A lysine flanked by two threonines stands out on one strand of the target, a DUF4232 domain-containing protein from Nocardia terpenica. Around it lies a site rich in alanine and threonine. All structures and binding outcomes described here come from computational prediction, not from experiment.

Target sequence: MIHRTCTAAALAAATVALTATAAGASPDGSVTKTDACMPANTTVTVQNVERPINHLVLSVTNRGESPCTAYYYPRLRFDGSVPASVVGDSSPQAAVTLARGETAYAAIVTSAADDPRVTPASTVEVTFVDTDNSNDDGYPTTVALPDGTEIGPAAAVTYWESDLSSALGF

Starting binder, a 70-residue minibinder: SDEEHLEALLREAGEEALRLAKEQGSDKVILNMDLFDPETGKTYSLKFWIKGDALLTLVDGKDVYVFTPQ

A model of the two together, with the target as the first chain:
């Protein structure tokens, strides 16, 4: 019987096994470093959703030949001036790796419910970041927003998710 | 090379992590590991999670590697 039960708390708190040297795995399998997702290797769009209200979906699709990783959350700036905050905290893992043709999602919360302090917006600058979570020298691209988009002071964006329902369910 | 050595270490660590992850069947972070390399004396801080048939590894909070079995 090979099924070993590891309690999540014990693995998280206890010794992460000090895995010794590269001593004897067969040569099967491959390990490959990924590139960051960026405008040059992706297609980026923003679309309306029916619900929740005051939400948009930001989608990024890897159109390159190699996998790319979308780290943390996209940095957003509406019409060149209004930044979005982030929804929620990064848990231990905030990276979505996309094979060729795969899509990652982030939800955009455009405004707080019932907040009348909104301004029309027509574009969003989406900045991808690399593994150091810096947005100073990221890779920006400008994307059209759906007609009628209004942005309030509570505008925020979620972390990248691998499926749409997870992005909208934050 | 240094990169080839790191990739070998990550294969070994990834095989162990993947074995444990298959017991859980999750695409969430399943294991943090401090991997000690006795040849160089370095310790790597690794985080693993599963995506489909692959295991993703974040090395020292910096680079993501993909371990694909077979």
């Amino acid at each position: 019987m090979i099924h070993r039960t590891c309690t999540a708390a014990a693995l998280a708190a206890a010794t992460v096994a000090l895995t010794a040297t590269a001593a004897g795995a067969s040569p099967d399998g491959s390990v490959t470093k990924t590139d960051a997702c960026m405008p040059a290797n992706t297609t980026v769009t923003v679309q309306n959703v029916e619900r929740p209200i005051n939400h948009l979906v930001l989608s990024v699709t890897n159109r390159g030949e190699s996998p790319c990783t979308a780290y943390y959350y996209p940095r957003l700036r509406f019409d060149g001036s209004v930044p979005a905050s982030v929804v929620g905290d990064s848990s231990p893992q905030a990276a979505v790796t996309l094979a060729r043709g795969e899509t990652a999602y982030a939800a955009i919360v455009t405004s707080a419910a019932d907040d009348p302090r909104v301004t029309p917006a027509s574009t969003v600058e989406v900045t991808f970041v690399d593994t150091d979570n810096s947005n100073d020298d990221g890779y920006p691209t400008t994307v059209a927003l759906p007609d009628g988009t209004e942005i309030g002071p509570a505008a925020a964006v979620t972390y990248w998710e691998s499926d749409l329902s997870s992005a909208l369910g934050f | 090379s240094d990169e080839e050595h790191l990739e070998a270490l990550l294969r070994e660590a990834g095989e162990e992590a993947l074995r444990l992850a298959k017991e859980q069947g999750s695409d969430k972070v399943i294991l943090n590991m401090d991997l000690f390399d006795p040849e160089t004396g370095k310790t790597y801080s690794l985080k693993f999670w599963i995506k489909g048939d692959a295991l993703l590894t974040l090395v020292d909070g910096k680079d993501v590697y993909v371990f694909t079995p077979q």

At the start, the binder's fourth strand pairs with the target's backbone from Ser30 to Thr34. Binder Asp63 forms a salt bridge with that lysine, Lys33, while the binder's helix rests on target Val31 and Ala20 to Ala22. Each variant is made from the best design so far and compared with it.

What happens with D34N/V66F?

Result: The modelled interface deteriorates. Binder Asp34 had grazed target Val16 to Leu18, and Val66 had paired with the backbone of target Thr32. The variant has no reliable pose. An aromatic ring may crowd the paired strands, but the two substitutions cannot be separated.

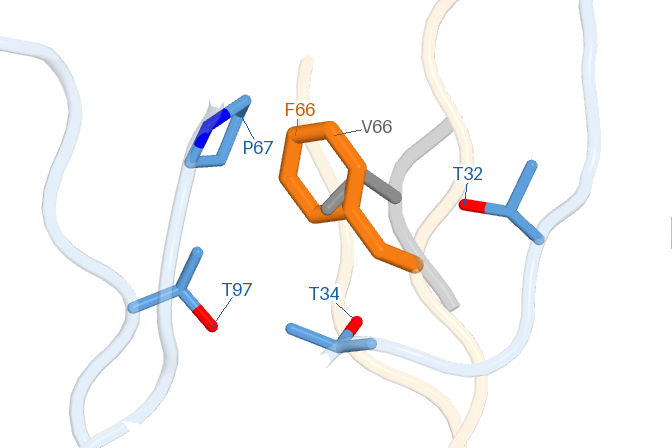
V66F near target Thr32, Thr34, Pro67 and Thr97, with the old side chain gray, the new one orange and target residues blue. Each close-up shows one of several predicted models, with close polar atoms joined by dashes; the text goes by what most predictions agree on, which may be fewer bonds.

How does the charge reversal E15K fare?

Result: The score is essentially unchanged. Binder Glu15 sat near the like-charged target Asp28, whereas lysine only brushes Asp28 and Ser26. The helix gains some packing on target Ala20 and Ala22 and loses some on Thr21. The repulsion apparently costs little.

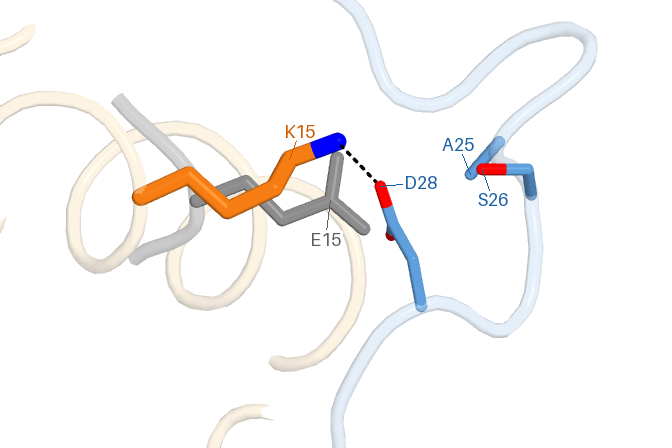
E15K beside target Ala25, Ser26 and Asp28.

What does L9P/E12Q/P38I do?

Result: The variant is inferior by the score, and its placement becomes uncertain. Binder Glu12 had packed on target Ala20 to Ala22 and hydrogen-bonded to the Ala22 backbone. Leu9 had scarcely reached the target, and Pro38 had no stable contact. Proline disrupts helices, making L9P a plausible but unproven cause.

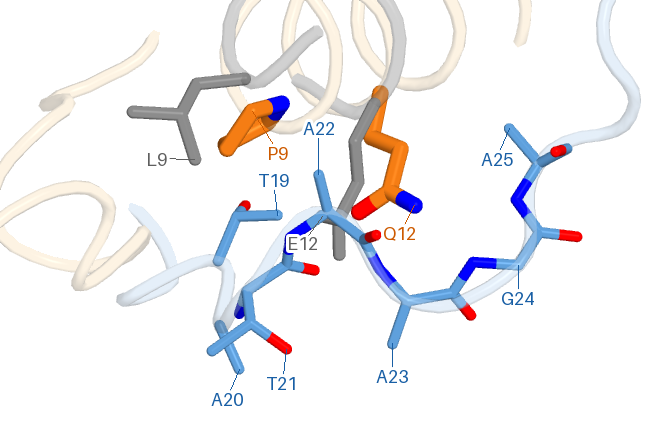
E12Q and L9P, laid onto the earlier pose, near target Thr19 to Ala25.

What follows from V29I, in a binder loop?

Result: The modelled interaction holds level. Neither side chain keeps a contact with the target, so the extra methyl group seems to have little to do there.

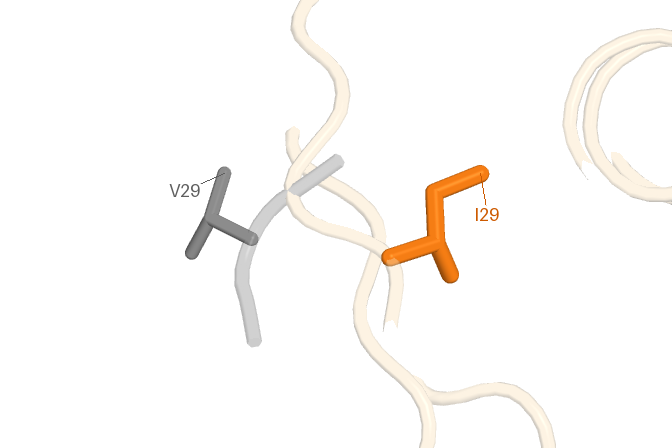
V29I, with the old binder laid onto the new pose and no target residue close enough to draw.

How about L35T/V66Y?

Result: The modelled interaction gets weaker, with no dependable pose. Binder Leu35 had lightly touched target Ala20, and Val66 had paired with target Thr32. Both aromatics tried at 66 accompany a loss, though neither is tested alone, and a small polar residue at 35 could be responsible here.

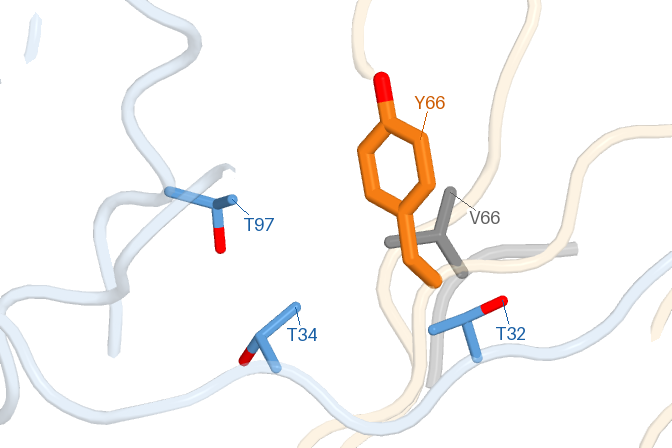
V66Y near target Thr32, Thr34 and Thr97.

Where does E7A/A54R lead?

Result: This variant is superior by the score and is carried forward. Binder Ala7 packs on target Val31 as glutamate did. Arg54 forms a salt bridge with target Asp137, where alanine had no lasting contact. The pose shifts, and binder Lys51 trades its hydrogen bond to target Thr97 for packing on Tyr139 and Pro140. The new charge pair may help, but neither substitution is isolated.

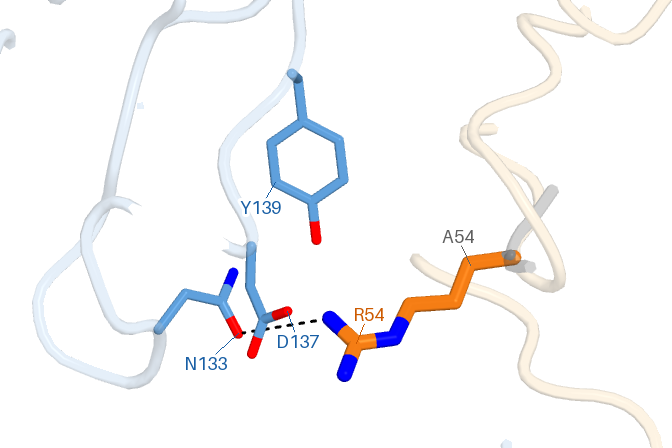
A54R near target Asn133, Asp137 and Tyr139, with the old binder laid onto the new pose.

What comes of L58E?

Result: The modelled interface improves, and Glu58 is kept. Leucine had packed on target Ala40, while glutamate merely skims Ala95. The binder moves: its Lys51 leaves target Tyr139 and Pro140, and its Arg11, Ile30 and Leu31 settle on target Pro27, Gln93 and Val16, respectively. Replacing a hydrophobic contact with a charge may favor this other seating.

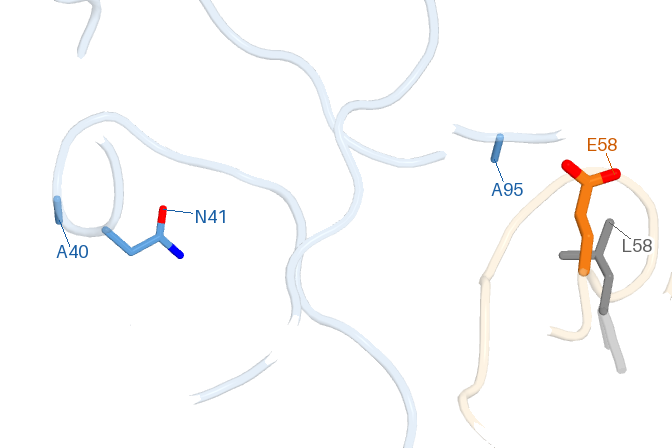
L58E near target Ala40, Asn41 and Ala95.

What is the effect of L35F?

Result: The modelled interaction gets much weaker. Binder Leu35 had by now packed on target Leu18 and Ala20, and with phenylalanine no convincing pose remains. Both are hydrophobic, so shape is the likely issue: a rigid ring may not fit where a branched chain does.

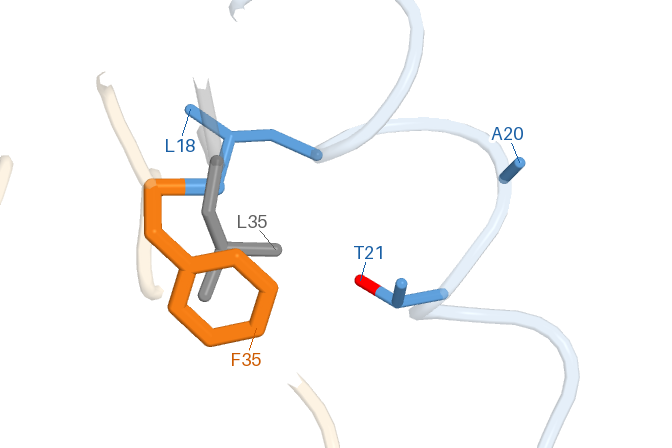
L35F beside target Leu18, Ala20 and Thr21.

How does the design respond to V29A?

Result: It is far inferior by the score. Neither residue holds a target contact, yet the pose shifts. Binder Ile30 and Lys47 lose target Gln93, and Arg11 loses target Pro27, despite new packing on Thr34. Since isoleucine was tolerated earlier, bulk at 29 may support the binder's own fold.

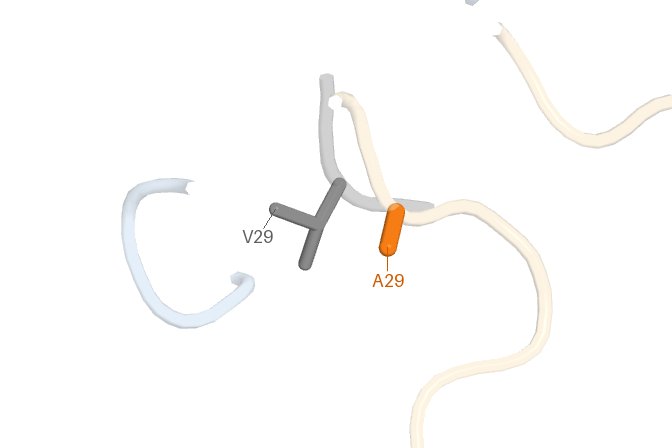
V29A, with the old binder laid onto the new pose and no target residue within drawing range.

What about E15K/L20E on the helix?

Result: The modelled interface is about as good as before. Binder Lys15 packs on target Pro27, replacing a glutamate near Asp28, while Glu20 gives up leucine's packing on target Val16. The pose shifts, and binder Glu12 loses its bond to the target's Thr21 backbone. Gains and losses may cancel, and the pair is not kept.

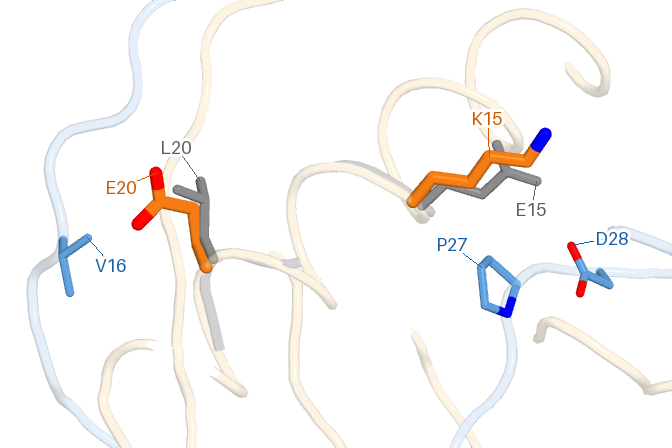
E15K and L20E near target Val16, Pro27 and Asp28, with the old binder laid onto the new pose.

What does L10M/L35N/Y65F bring?

Result: The modelled interface deteriorates sharply, leaving no trustworthy pose. Binder Leu10 and Tyr65 had both covered target Val31, with Tyr65 also reaching Thr32 and Lys33. Leu35 had lain on target Leu18 and Ala20. Polar asparagine seems a poor match for that hydrophobic pair, but any of the three substitutions could contribute.

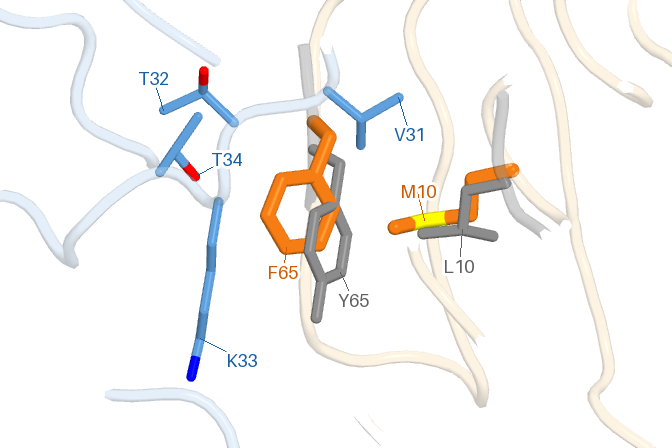
Y65F and L10M, laid onto the earlier pose, near target Val31 to Thr34.

How does E12D/L20Q/D63E compare?

Result: By the score it is greatly inferior, and the binder cannot be placed with confidence. Its Glu12 had hydrogen-bonded to target Thr21, Leu20 had packed on target Val16, and Asp63 had bridged to target Lys33. Both acids keep their charge but change length, which could misplace them. Their effects cannot be told apart from that of L20Q.

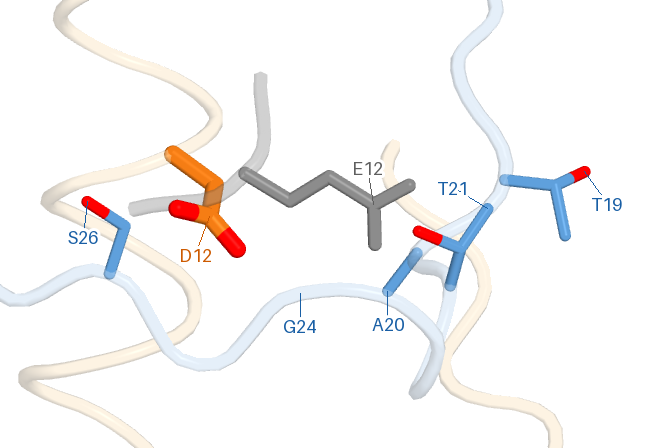
E12D near target Thr19, Ala20, Thr21, Gly24 and Ser26.

What happens with A13V/R54Q/V64T?

Result: The modelled interaction gets stronger, and all three are carried forward. Binder Val13 packs on target Leu18 and Ala20, where alanine hardly reached Leu18. Gln54 has no steady contact, whereas arginine had grazed target Ala99. Thr64 keeps the backbone bonds to target Thr34 and Tyr71 but loses valine's packing on Thr69 and Tyr71. Binder Glu3 also gains a salt bridge with target Lys33. Fuller hydrophobic coverage may help, though this variant cannot apportion the credit.

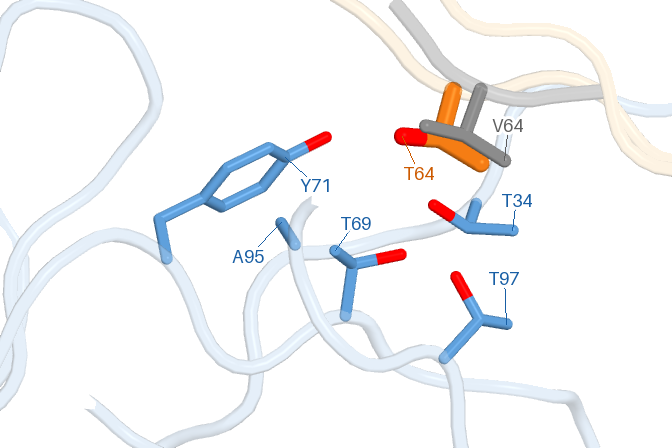
V64T near target Thr34, Thr69, Tyr71, Ala95 and Thr97.

Where does L20E/Q54R leave the design?

Result: The modelled interaction weakens greatly. Binder position 20 swaps faint contacts with target Val16 and Leu18 for one with target Ala13, and Arg54 just reaches target Ala99. In the shifted pose, binder Met33 comes off target Val16 and Leu18, and Glu12 loses the target's Thr21 backbone. Either substitution might drive the movement.

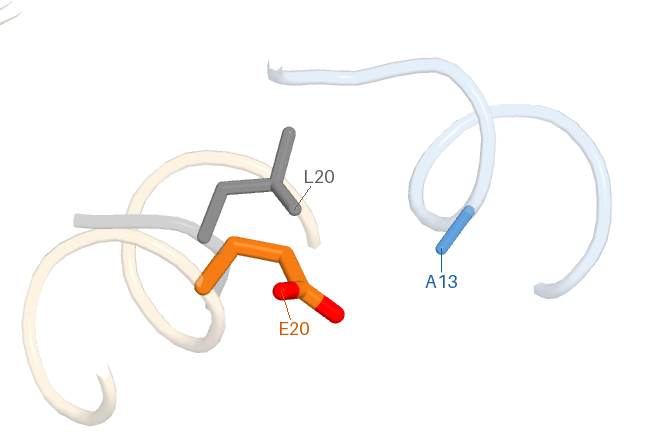
L20E near target Ala13, with the old binder laid onto the new pose.

What does F36K do on the binder's first strand?

Result: The score hardly moves, and the substitution is not kept. Phe36 had made backbone hydrogen bonds with target Leu18 and Ala20, while lysine only brushes Thr19. Binder Glu12 also loses its bond to the target's Thr21 backbone. The contacts do not explain why this costs so little.

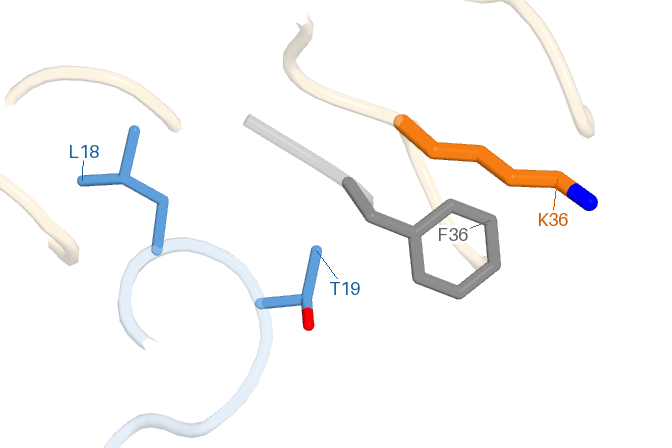
F36K beside target Leu18 and Thr19.

And Q54R by itself?

Result: The modelled interface deteriorates markedly. Arginine forms a salt bridge with target Glu102, where glutamine had no partner. However, the pose shifts, again pulling binder Met33 from target Val16 and Leu18, and Glu12 from the target's Thr21 backbone. Arginine belonged to earlier improved designs, so its effect probably depends on context. Here it seems to favor a poorer seating.

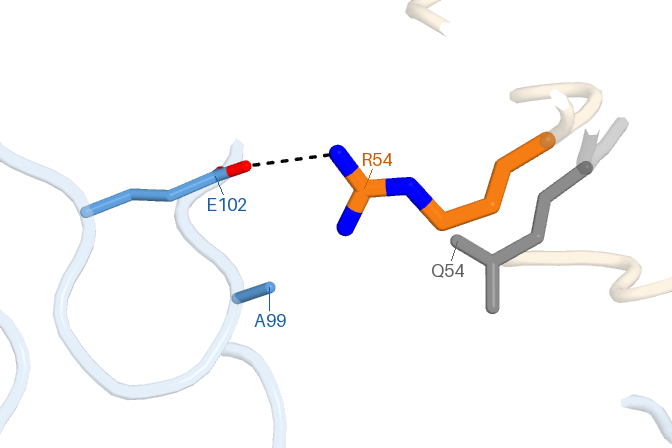
Q54R near target Ala99 and Glu102.

How does E15K/Q54R turn out?

Result: It is much inferior by the score. Binder Lys15 turns the like-charge encounter with target Asp28 into a salt bridge, and Arg54 pairs with target Glu102. Yet the binder shifts, with its Val13 leaving target Leu18 and its Met33 leaving target Val16. The added charge pairs apparently cannot compensate for the lost packing.

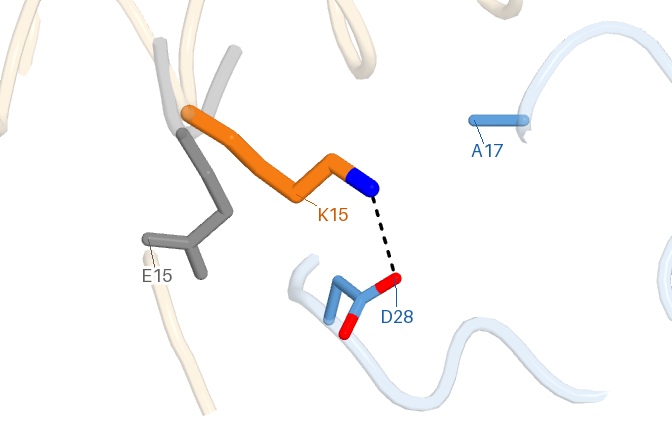
E15K near target Ala17 and Asp28, with the old binder laid onto the new pose.

What results from L20E/Q54R/T64V?

Result: The modelled interaction gets far weaker. Binder Val64 keeps the backbone bonds and regains packing on target Tyr71. Glu20 loses leucine's light contacts, and Arg54 skims target Ala99 and Glu102. As the pose shifts, binder Val13 and Met33 again lose target Leu18 and Val16, respectively. Q54R is the likeliest cause, since it produces a large loss alone.

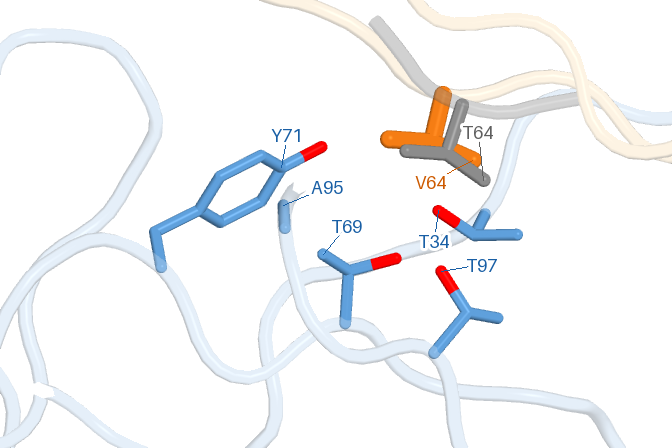
T64V near target Thr34, Thr69, Tyr71, Ala95 and Thr97.

The best design overall carries E7A/A13V/A54Q/L58E/V64T. It is far superior to the start by the score, and its interface is predicted with confidence.

Final sequence: SDEEHLAALLREVGEEALRLAKEQGSDKVILNMDLFDPETGKTYSLKFWIKGDQLLTEVDGKDTYVFTPQ

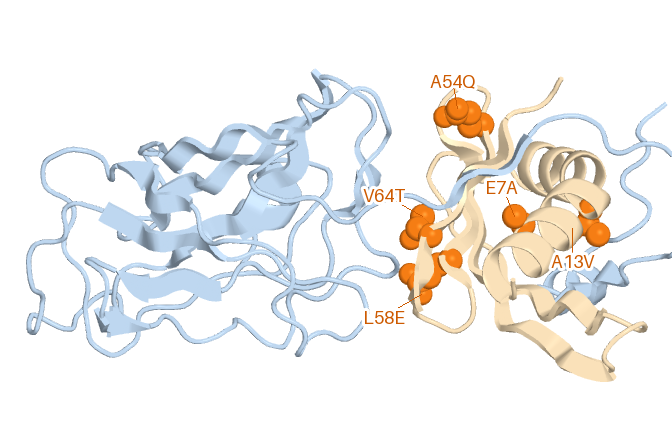
The final complex, with the target pale blue, the binder pale orange and side chains that differ from the start as orange spheres.

The predictions favor a binder that pairs with two target strands: binder positions 64, 66 and 68 along target Ser30 to Thr34, and positions 34 and 36 along target Val16 to Ala20, although the bonds at 36 appear dispensable. Aliphatic side chains at binder positions 13, 33 and 35 cover target Val16, Leu18 and Ala20, while Leu10, Tyr65 and Phe67 cover target Val31. Among polar contacts, the favored design sets acids at 3 and 63 against target Lys33, glutamate at 12 against target Thr21, and lysine at 51 against target Thr97 and Glu102.

The predictions also favor leucine at 35, valine or isoleucine at 29, glutamate over leucine at 58 and, in the final setting, glutamine over arginine at 54. They argue against a ring at 35 and alanine at 29 and, less certainly, against aromatics at 66 and proline in the helix. Above all, they disfavor salt bridges gained at the expense of packing on target Val16 and Leu18.